Minibinder design against a UpxY family transcription antiterminator

Target sequence: MILTSNTDISENNWYAVYTIVRHEKAVYSSLIDKSINTYLPIREVVNRWKDRNKKVLLPLFPGYIFVNFDLKDKLNVLTTKGVVRILGVNGNPTAIPDQQINSIKGLLESNLNYDPYQYLVEGKEVEVINGPLTGSRGKVIERRGQYRLILSVDLIQRAVSVEVDIDDVDLI

Starting binder sequence: QADLDGLSEEELVEIFLRMKAGFVDALYARLEQVGDEDAEAVSLEYYRRMVDTNRAYFERNAPERRDILDLVDSQRVDQ

A model of the two together, with the target as the first chain:
């Protein structure tokens, strides 16, 4: 007995999975069909194509999906069609803090306007205390007379920005 | 000489995933050389080569192991 006697401790964590480029939705569907808890953040983009405005649903972070599983089951993820790798260090998957995933989920479930943003920013570390993003943590920057909250997923070095009222955040 | 027919399914899957990791490294190196416009085509080509290479390897060395052969075939991504 290397780990435990009669109880295996299940430890589900969020991980980033890199997919074949532009196959994120197909991989998402395959993982869902395996009953694996999977999150693919999708943003709506209005493209002018042909003779009308067309709403297109695009991955917020191209090439990446997020999967919540116990590492005992990593072979099930890695053997899914279109999965390239699970992100980590030296071949060891790295868990993503739940709050980073929950912040993205909260943002995308809101009606707020957001945009992809650069990852490396200098700003004050804050927590949102009011509104639909309450509990989210990120950096606040001032740009063109507006305050913007920068929410990031550090493992994949990606971020999004959203306009924020400075009175809705606290410094941390 | 390793006898693949004597390995468990999980051991064969680990061999498959080790070979896949080698292709992932080659894919990343290639993606650094191409623009975003070509990235999907390159990724599909490398993924297909990974599947074909694994399929040939297991067919040659473990032709009766349908468990791993079916897994490898299931990885095939259409264009």
């Amino acid at each position: 007995m290397i780990l435990t006697s009669n109880t295996d401790i299940s430890e589900n964590n969020w991980y980033a999975v890199y997919t074949i480029v532009r196959h994120e939705k197909a991989v998402y569907s395959s993982l869902i069909d395996k009953s694996i808890n999977t999150y693919l953040p999708i943003r709506e983009v209005v493209n002018r194509w042909k003779d009308r405005n067309k709403k297109v649903l695009l991955p917020l972070f191209p090439g990446y999906i997020f999967v919540n599983f116990d590492l005992k089951d990593k072979l099930n993820v890695l053997t899914t069609k279109g999965v390239v790798r699970i992100l980590g260090v030296n071949g060891n998957p790295t868990a993503i803090p739940d709050q980073q995933i929950n912040s993205i989920k909260g943002l995308l479930e809101s009606n707020l306007n957001y945009d992809p943003y650069q990852y490396l920013v200098e700003g004050k570390e804050v927590e949102v205390i009011n509104g639909p993003l309450t509990g989210s943590r990120g950096k606040v920057i001032e740009r063109r007379g507006q305050y913007r909250l920068i929410l990031s997923v550090d493992l994949i070095q990606r971020a999004v920005s959203v306009e924020v009222d400075i009175d809705d955040v606290d410094l941390i | 000489q390793a006898d693949l027919d004597g390995l468990s399914e999980e051991e064969l899957v680990e061999i498959f995933l080790r070979m896949k990791a080698g292709f992932v490294d080659a894919l990343y190196a290639r993606l650094e050389q191409v623009g975003d416009e070509d990235a999907e085509a390159v990724s599909l080509e490398y993924y297909r080569r990974m599947v074909d290479t694994n399929r040939a390897y297991f067919e040659r060395n473990a032709p009766e192991r349908r468990d791993i052969l079916d897994l490898v075939d299931s990885q095939r991504v259409d264009q």

Binding was never measured; all structures and effects described here came from a predictive model.

Candidate 1. Given S to L at position 43, the model expected weaker binding than for the starting design, the initial baseline. In the binder's second helix, S43 had only grazed the target's loop residues I20 and V21. Leucine rested against both and reached the target's Y18, while binder L17 picked up target L75. These added contacts did not explain the decline, and the swap was dropped.

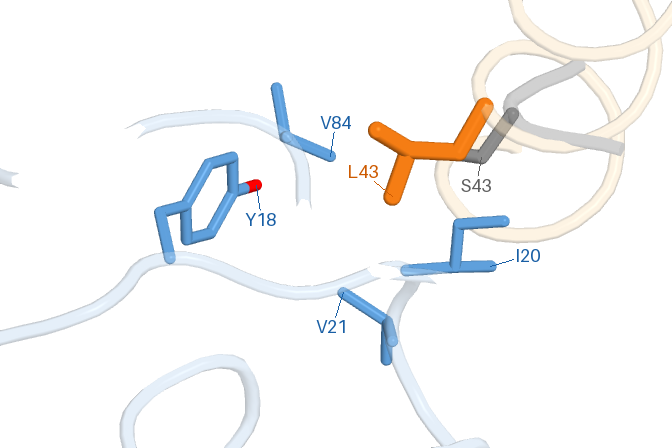
S to L at binder position 43 beside target Y18, I20, V21 and V84, with the old side chain gray, the new one orange and target residues blue. Each close-up shows one of several predicted models, with close polar atoms joined by dashes; some don't hold up in repeat predictions, and the text doesn't count them.

Candidate 2. With V to A at position 24, L to N at position 71 and Q to S at position 75, predicted binding was severely compromised, and the model could not place the binder reliably. In the baseline, V24 in the first helix lay against target V84. In the third helix, L71 covered target T79 and Q75 hydrogen-bonded to its backbone. Each replacement was shorter or more polar, but this candidate could not separate their effects. None was kept.

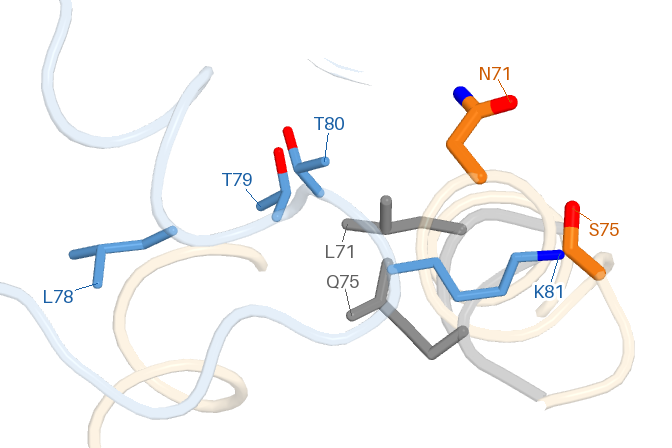
The swaps at binder positions 71 and 75, overlaid on the baseline pose, near target L78, T79, T80 and K81.

Candidate 3. For the variant with E to Y at position 40, predicted binding strength probably shrank. E40, in the second helix, had formed a salt bridge with target R22 and touched H23. Tyrosine leaned on target V21 and R22 but had no charge to pair with the arginine. Elsewhere, binder Y28 lost target Y18, although binder L17, V24 and R76 gained contacts. The missing salt bridge was a plausible cause, and E40 stayed.

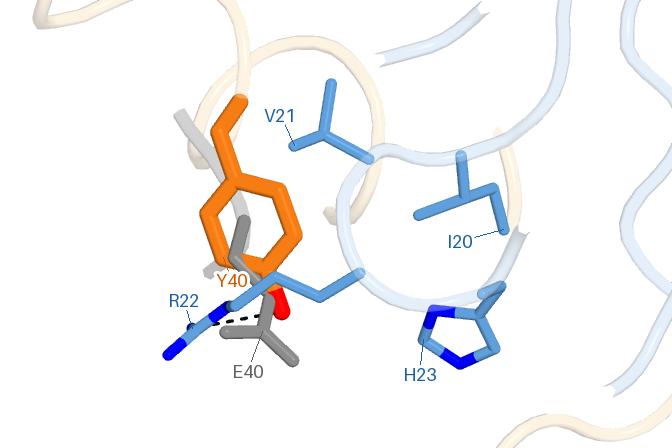
E to Y at binder position 40, with target I20, V21, R22 and H23.

Candidate 4. The predicted affinity class for V to Q at position 24, Y to I at position 28 and L to E at position 44 was lower than the baseline's. In the first helix, Q24 shifted from target V84 to R85, and I28 lost the tyrosine's contact with target Y18 and only brushed R85. In the second helix, E44 hydrogen-bonded to target H23 but gave up the leucine's contact with I20. Lost nonpolar contact may have outweighed this bond and new contacts from binder L27 and S43, though no single swap could be blamed. The baseline stood.

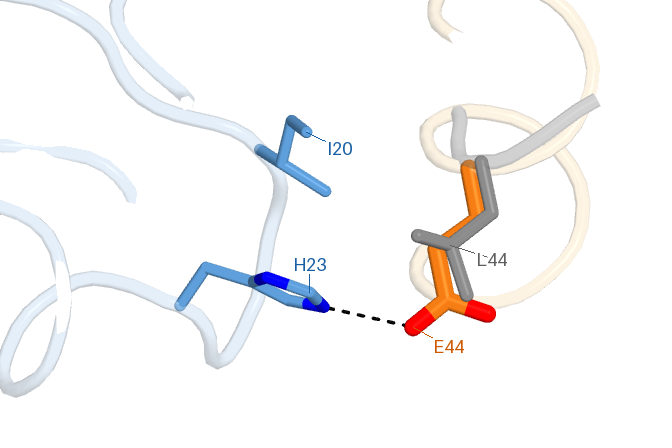
L to E at binder position 44, with target I20 and H23.

Candidate 5. K to Y at position 20 was modelled as a major impairment, leaving no trustworthy pose on the target. From the first helix, K20 had hydrogen-bonded to the backbone of target L78 and V83. Lysine's flexible chain ends in a charged amine that can serve several carbonyl oxygens at once, an arrangement that a rigid aromatic ring probably could not reproduce. K20 was retained.

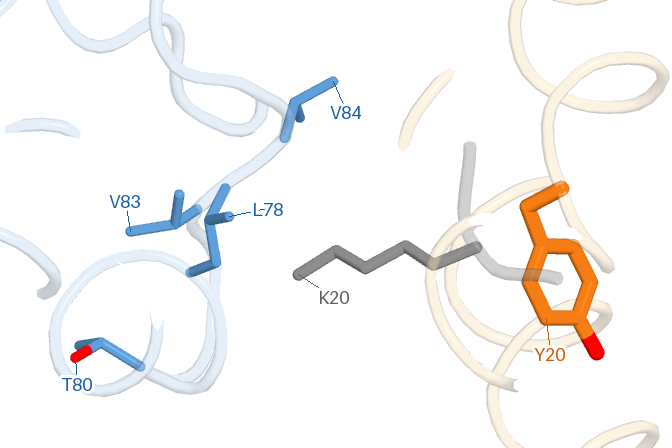
K to Y at binder position 20, overlaid on the baseline pose, among target L78, T80, V83 and V84.

Candidate 6. Predicted binding after L to N at position 71 was sharply reduced, with no dependable complex. L71 had rested on T79 in the target's helix, and a polar amide was presumably a poor cover for the threonine's methyl group. This swap alone was enough to reproduce the result of candidate 2, which left the effects of that candidate's other swaps unknown. It was discarded.

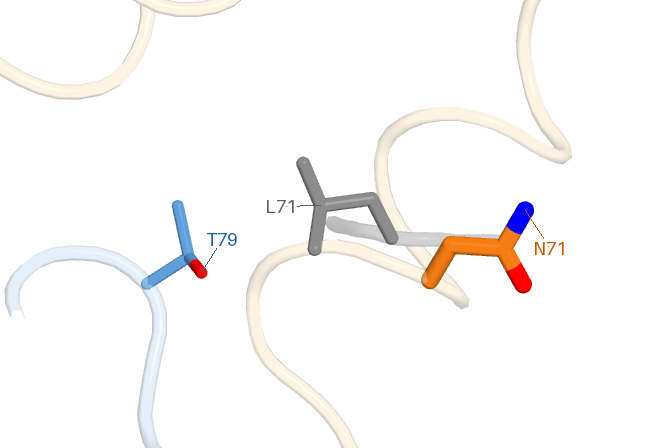
L to N at binder position 71, next to target T79.

Candidate 7. Given E to Y at position 10, S to W at position 43 and Y to W at position 47, the model expected greatly diminished binding and settled on no reliable pose. E10, in the first helix, had touched target L75, and S43 had sat at the edge of target I20 and V21. Y47, in the second helix, had contacted target I20 and G82 and hydrogen-bonded to the G82 backbone. The combined bulk may have crowded the interface, but the responsible swap could not be identified. All were dropped.

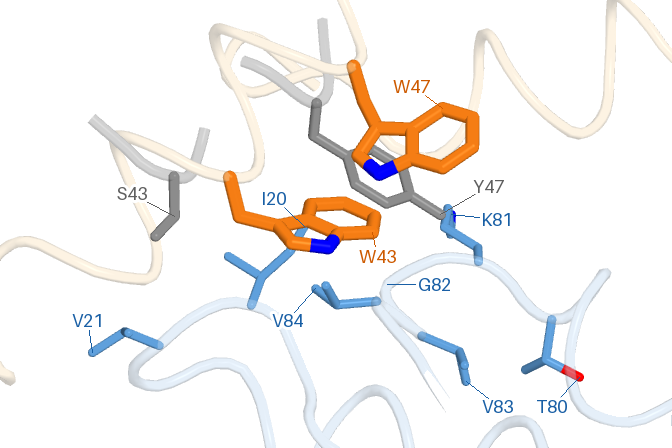
Tryptophans at binder positions 43 and 47, overlaid on the baseline pose, near target I20, V21 and T80 through V84.

Candidate 8. With L to Q at position 44, the binder was predicted to hold the target less well. L44 had nestled against target I20 and H23, whereas glutamine only skimmed those residues and V21. Small gains by binder V24, E40 and V77 did not compensate. Glutamate here had also lost I20 in candidate 4, suggesting that this spot preferred a hydrophobic side chain. L44 stayed.

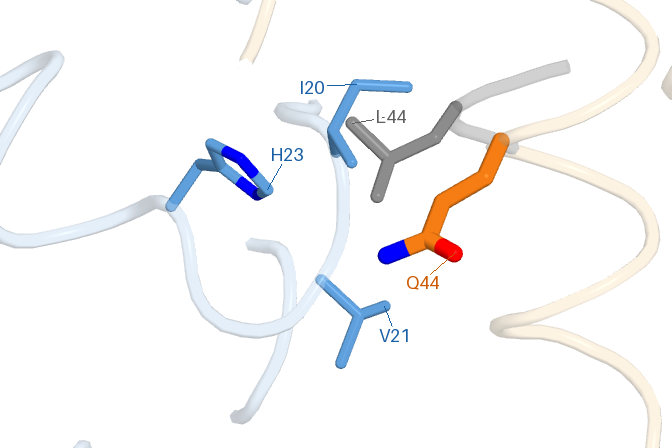
L to Q at binder position 44, with target I20, V21 and H23.

Candidate 9. For the variant with E to L at position 40, computed binding strength fell steeply, and the binder's placement became uncertain. Leucine offered hydrocarbon where glutamate had offered a negative charge to target R22. Together with the tyrosine result, this suggested that nonpolar contact could not substitute for the salt bridge. The baseline was unchanged.

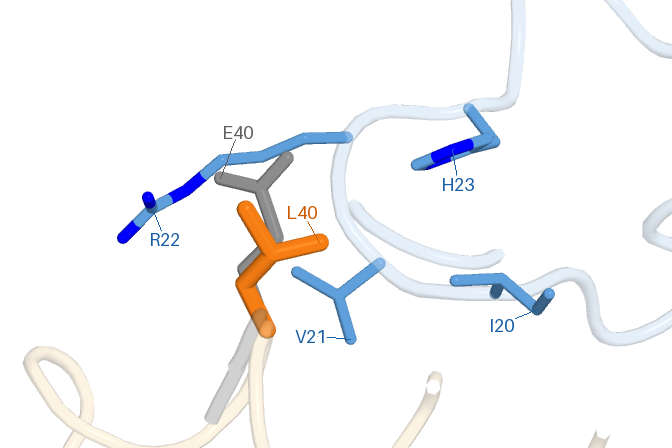
E to L at binder position 40, near target I20, V21, R22 and H23.

Candidate 10. L to K at position 71 fell into a lower predicted affinity class. Lysine kept only a glancing contact with target T79, where leucine had sat firmly. Its hydrocarbon stem may explain why it fared less badly than asparagine, but both results pointed to a need for nonpolar contact here. L71 was kept.

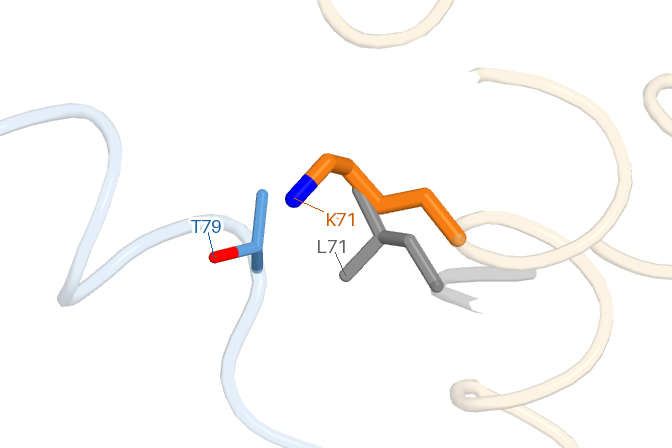
L to K at binder position 71, next to target T79.

Candidate 11. K to F at position 20, E to S at position 40 and Q to H at position 75 together amounted to a large predicted impairment, without a credible bound structure. The swaps removed the amine that bonded to the backbone of target L78 and V83, the charge that paired with target R22, and the amide that bonded to target T79. Earlier single swaps made positions 20 and 40 reasonable suspects, while the histidine's effect could not be judged. None was carried forward.

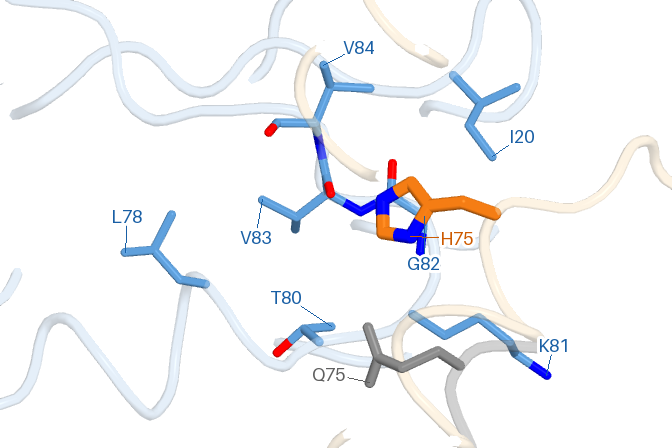
Q to H at binder position 75, overlaid on the baseline pose, with target I20, L78 and T80 through V84.

Candidate 12. Predicted binding after Y to F at position 47 was improved. Removing the hydroxyl cost the hydrogen bond to the backbone of target G82, but the ring kept its contacts with target I20 and G82 and added V84. Binder S43 also settled against target I20. This largely nonpolar patch seemed to value a close-fitting ring more than that hydrogen bond. The candidate became the baseline.

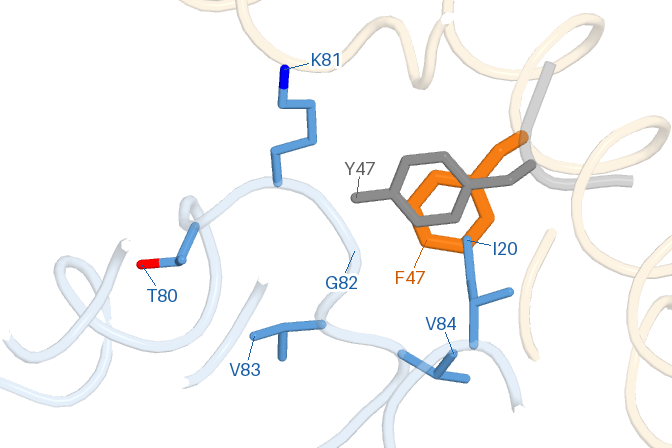
Y to F at binder position 47, with target I20 and T80 through V84.

Candidate 13. Given V to D at position 24, F to P at position 47 and D to E at position 67, the model expected much weaker binding. D24 still touched target V84, but put a charge against a hydrophobic side chain. P47 kept target I20 and lost G82 and V84, and proline also tends to disrupt helices. Position 67, in the third helix, made no consistent target contact in either form. Binder K20 lost its bond to target L78, and binder E40 lost both its contact and a hydrogen bond with target H23. The first two swaps were the likelier causes, though neither was isolated. The baseline remained candidate 12.

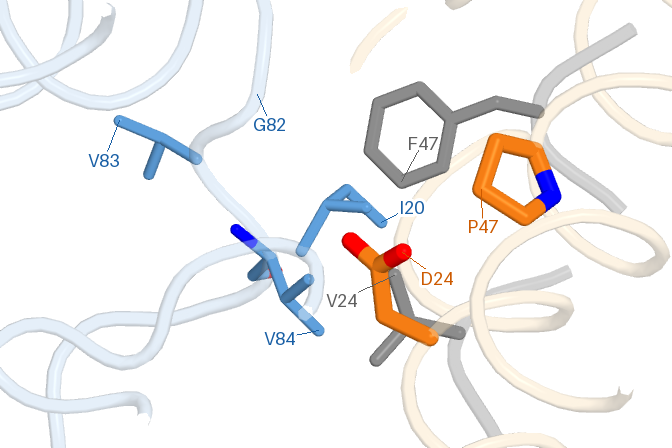
V to D at binder position 24 and F to P at position 47, with target I20, G82, V83 and V84.

Candidate 14. With E to F at position 40, predicted binding was heavily compromised, and no convincing pose emerged. Phenylalanine could supply neither the baseline's salt bridge to target R22 nor its hydrogen bond to H23. Like tyrosine and leucine, it was uncharged, which strengthened the inference that this site wanted an acid. E40 was retained.

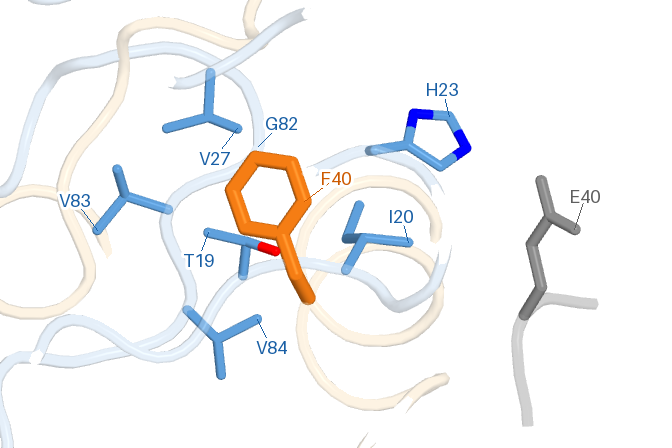
E to F at binder position 40, overlaid on the baseline pose, with target T19, I20, H23, V27, G82, V83 and V84.

Candidate 15. For the variant with Y to F at position 28, predicted binding strength grew. Tyrosine had lain against Y18 and R85 on the target's strands, and phenylalanine kept both while also reaching V84. The hydroxyl had formed no evident hydrogen bond to the target, so losing it may have let the side chain sit closer at little cost. The new baseline carried both F28 and F47.

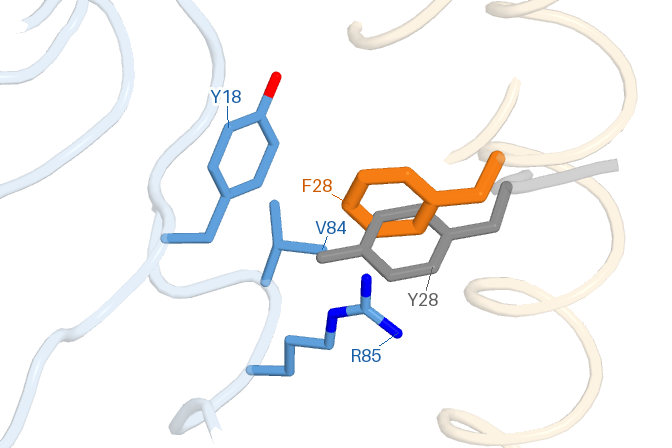
Y to F at binder position 28, with target Y18, V84 and R85.

Candidate 16. The predicted affinity class for Q to M at position 75 was essentially unaltered. Methionine gave up the hydrogen bond to the backbone of target T79 and instead lay along T79, T80 and K81. The broader contact apparently made up for the lost bond. With no clear gain, Q75 stayed.

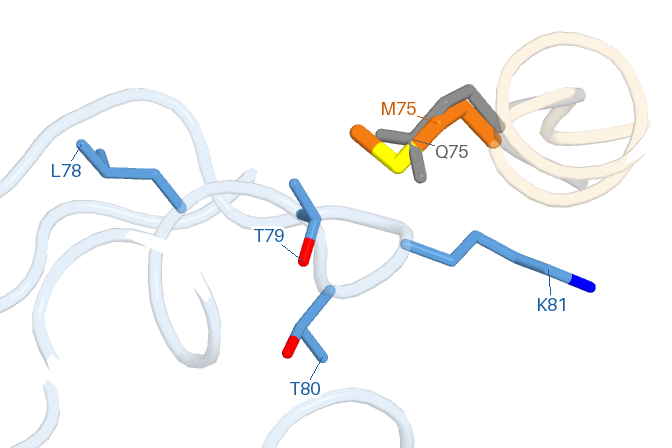
Q to M at binder position 75, with target L78, T79, T80 and K81.

Candidate 17. F to I at position 28, F to W at position 47 and S to A at position 74 were together a predicted improvement. The larger W47 ring kept target I20, G82 and V84 and extended to K81 and V83. I28 kept target Y18 but lost V84 and R85, and binder S43 lost target I20. A74, in the third helix, only brushed target K81, as serine had. The wider reach of W47 was a plausible source of the gain, but it was not tested alone, and both W47 and I28 had appeared in poorer combinations (candidates 7 and 4). All three swaps were carried forward.

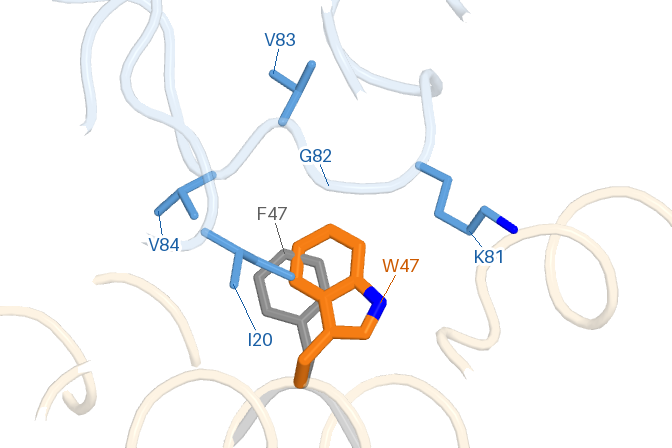
F to W at binder position 47, with target I20, K81, G82, V83 and V84.

Candidate 17 was the best design overall, with a confidently modelled interface and far better predicted binding than the start. Its net swaps were Y to I at position 28, Y to W at position 47 and S to A at position 74.

Final binder sequence: QADLDGLSEEELVEIFLRMKAGFVDALIARLEQVGDEDAEAVSLEYWRRMVDTNRAYFERNAPERRDILDLVDAQRVDQ

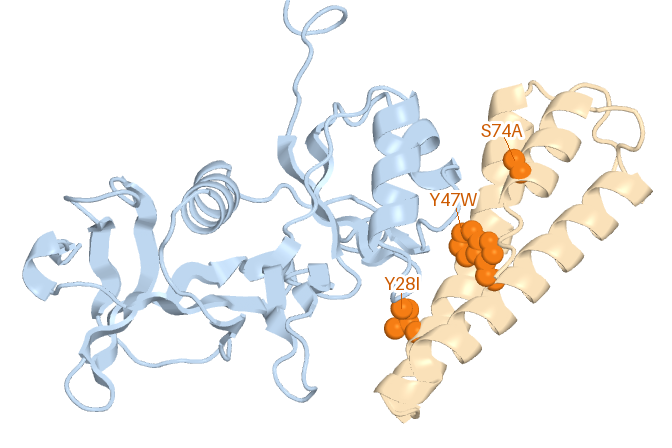
The final complex, with the target pale blue, the binder pale orange and side chains that differ from the start as orange spheres.

Against this target, the predictions favored a hydrophobic center with specific polar anchors. At binder position 47 they favored an aromatic ring without a hydroxyl, facing target I20 and the stretch from K81 to V84: F helped alone, and W belonged to the best combination. At binder position 28, facing target Y18, F outperformed Y, and I was compatible with the best design. Leucines were preferred at binder position 44, against target I20, and position 71, against target T79. Binder V24 on target V84 and R85, and binder L17 on target L78, extended this nonpolar face, though neither was varied alone.

The favored anchors were binder K20, bonded to the backbone of target L78 and V83, and binder E40, paired with target R22 and H23. Binder position 75 was more tolerant, accepting either Q or M beside target T79.

The predictions argued against an aromatic at binder position 20, uncharged replacements at 40, and polar or charged residues at 44 and 71. They also disfavored enlarging S43, where leucine added contacts yet lowered predicted binding. Proline at 47 and smaller or polar residues at 24 appeared only in unfavorable combinations, so the case against them was less direct.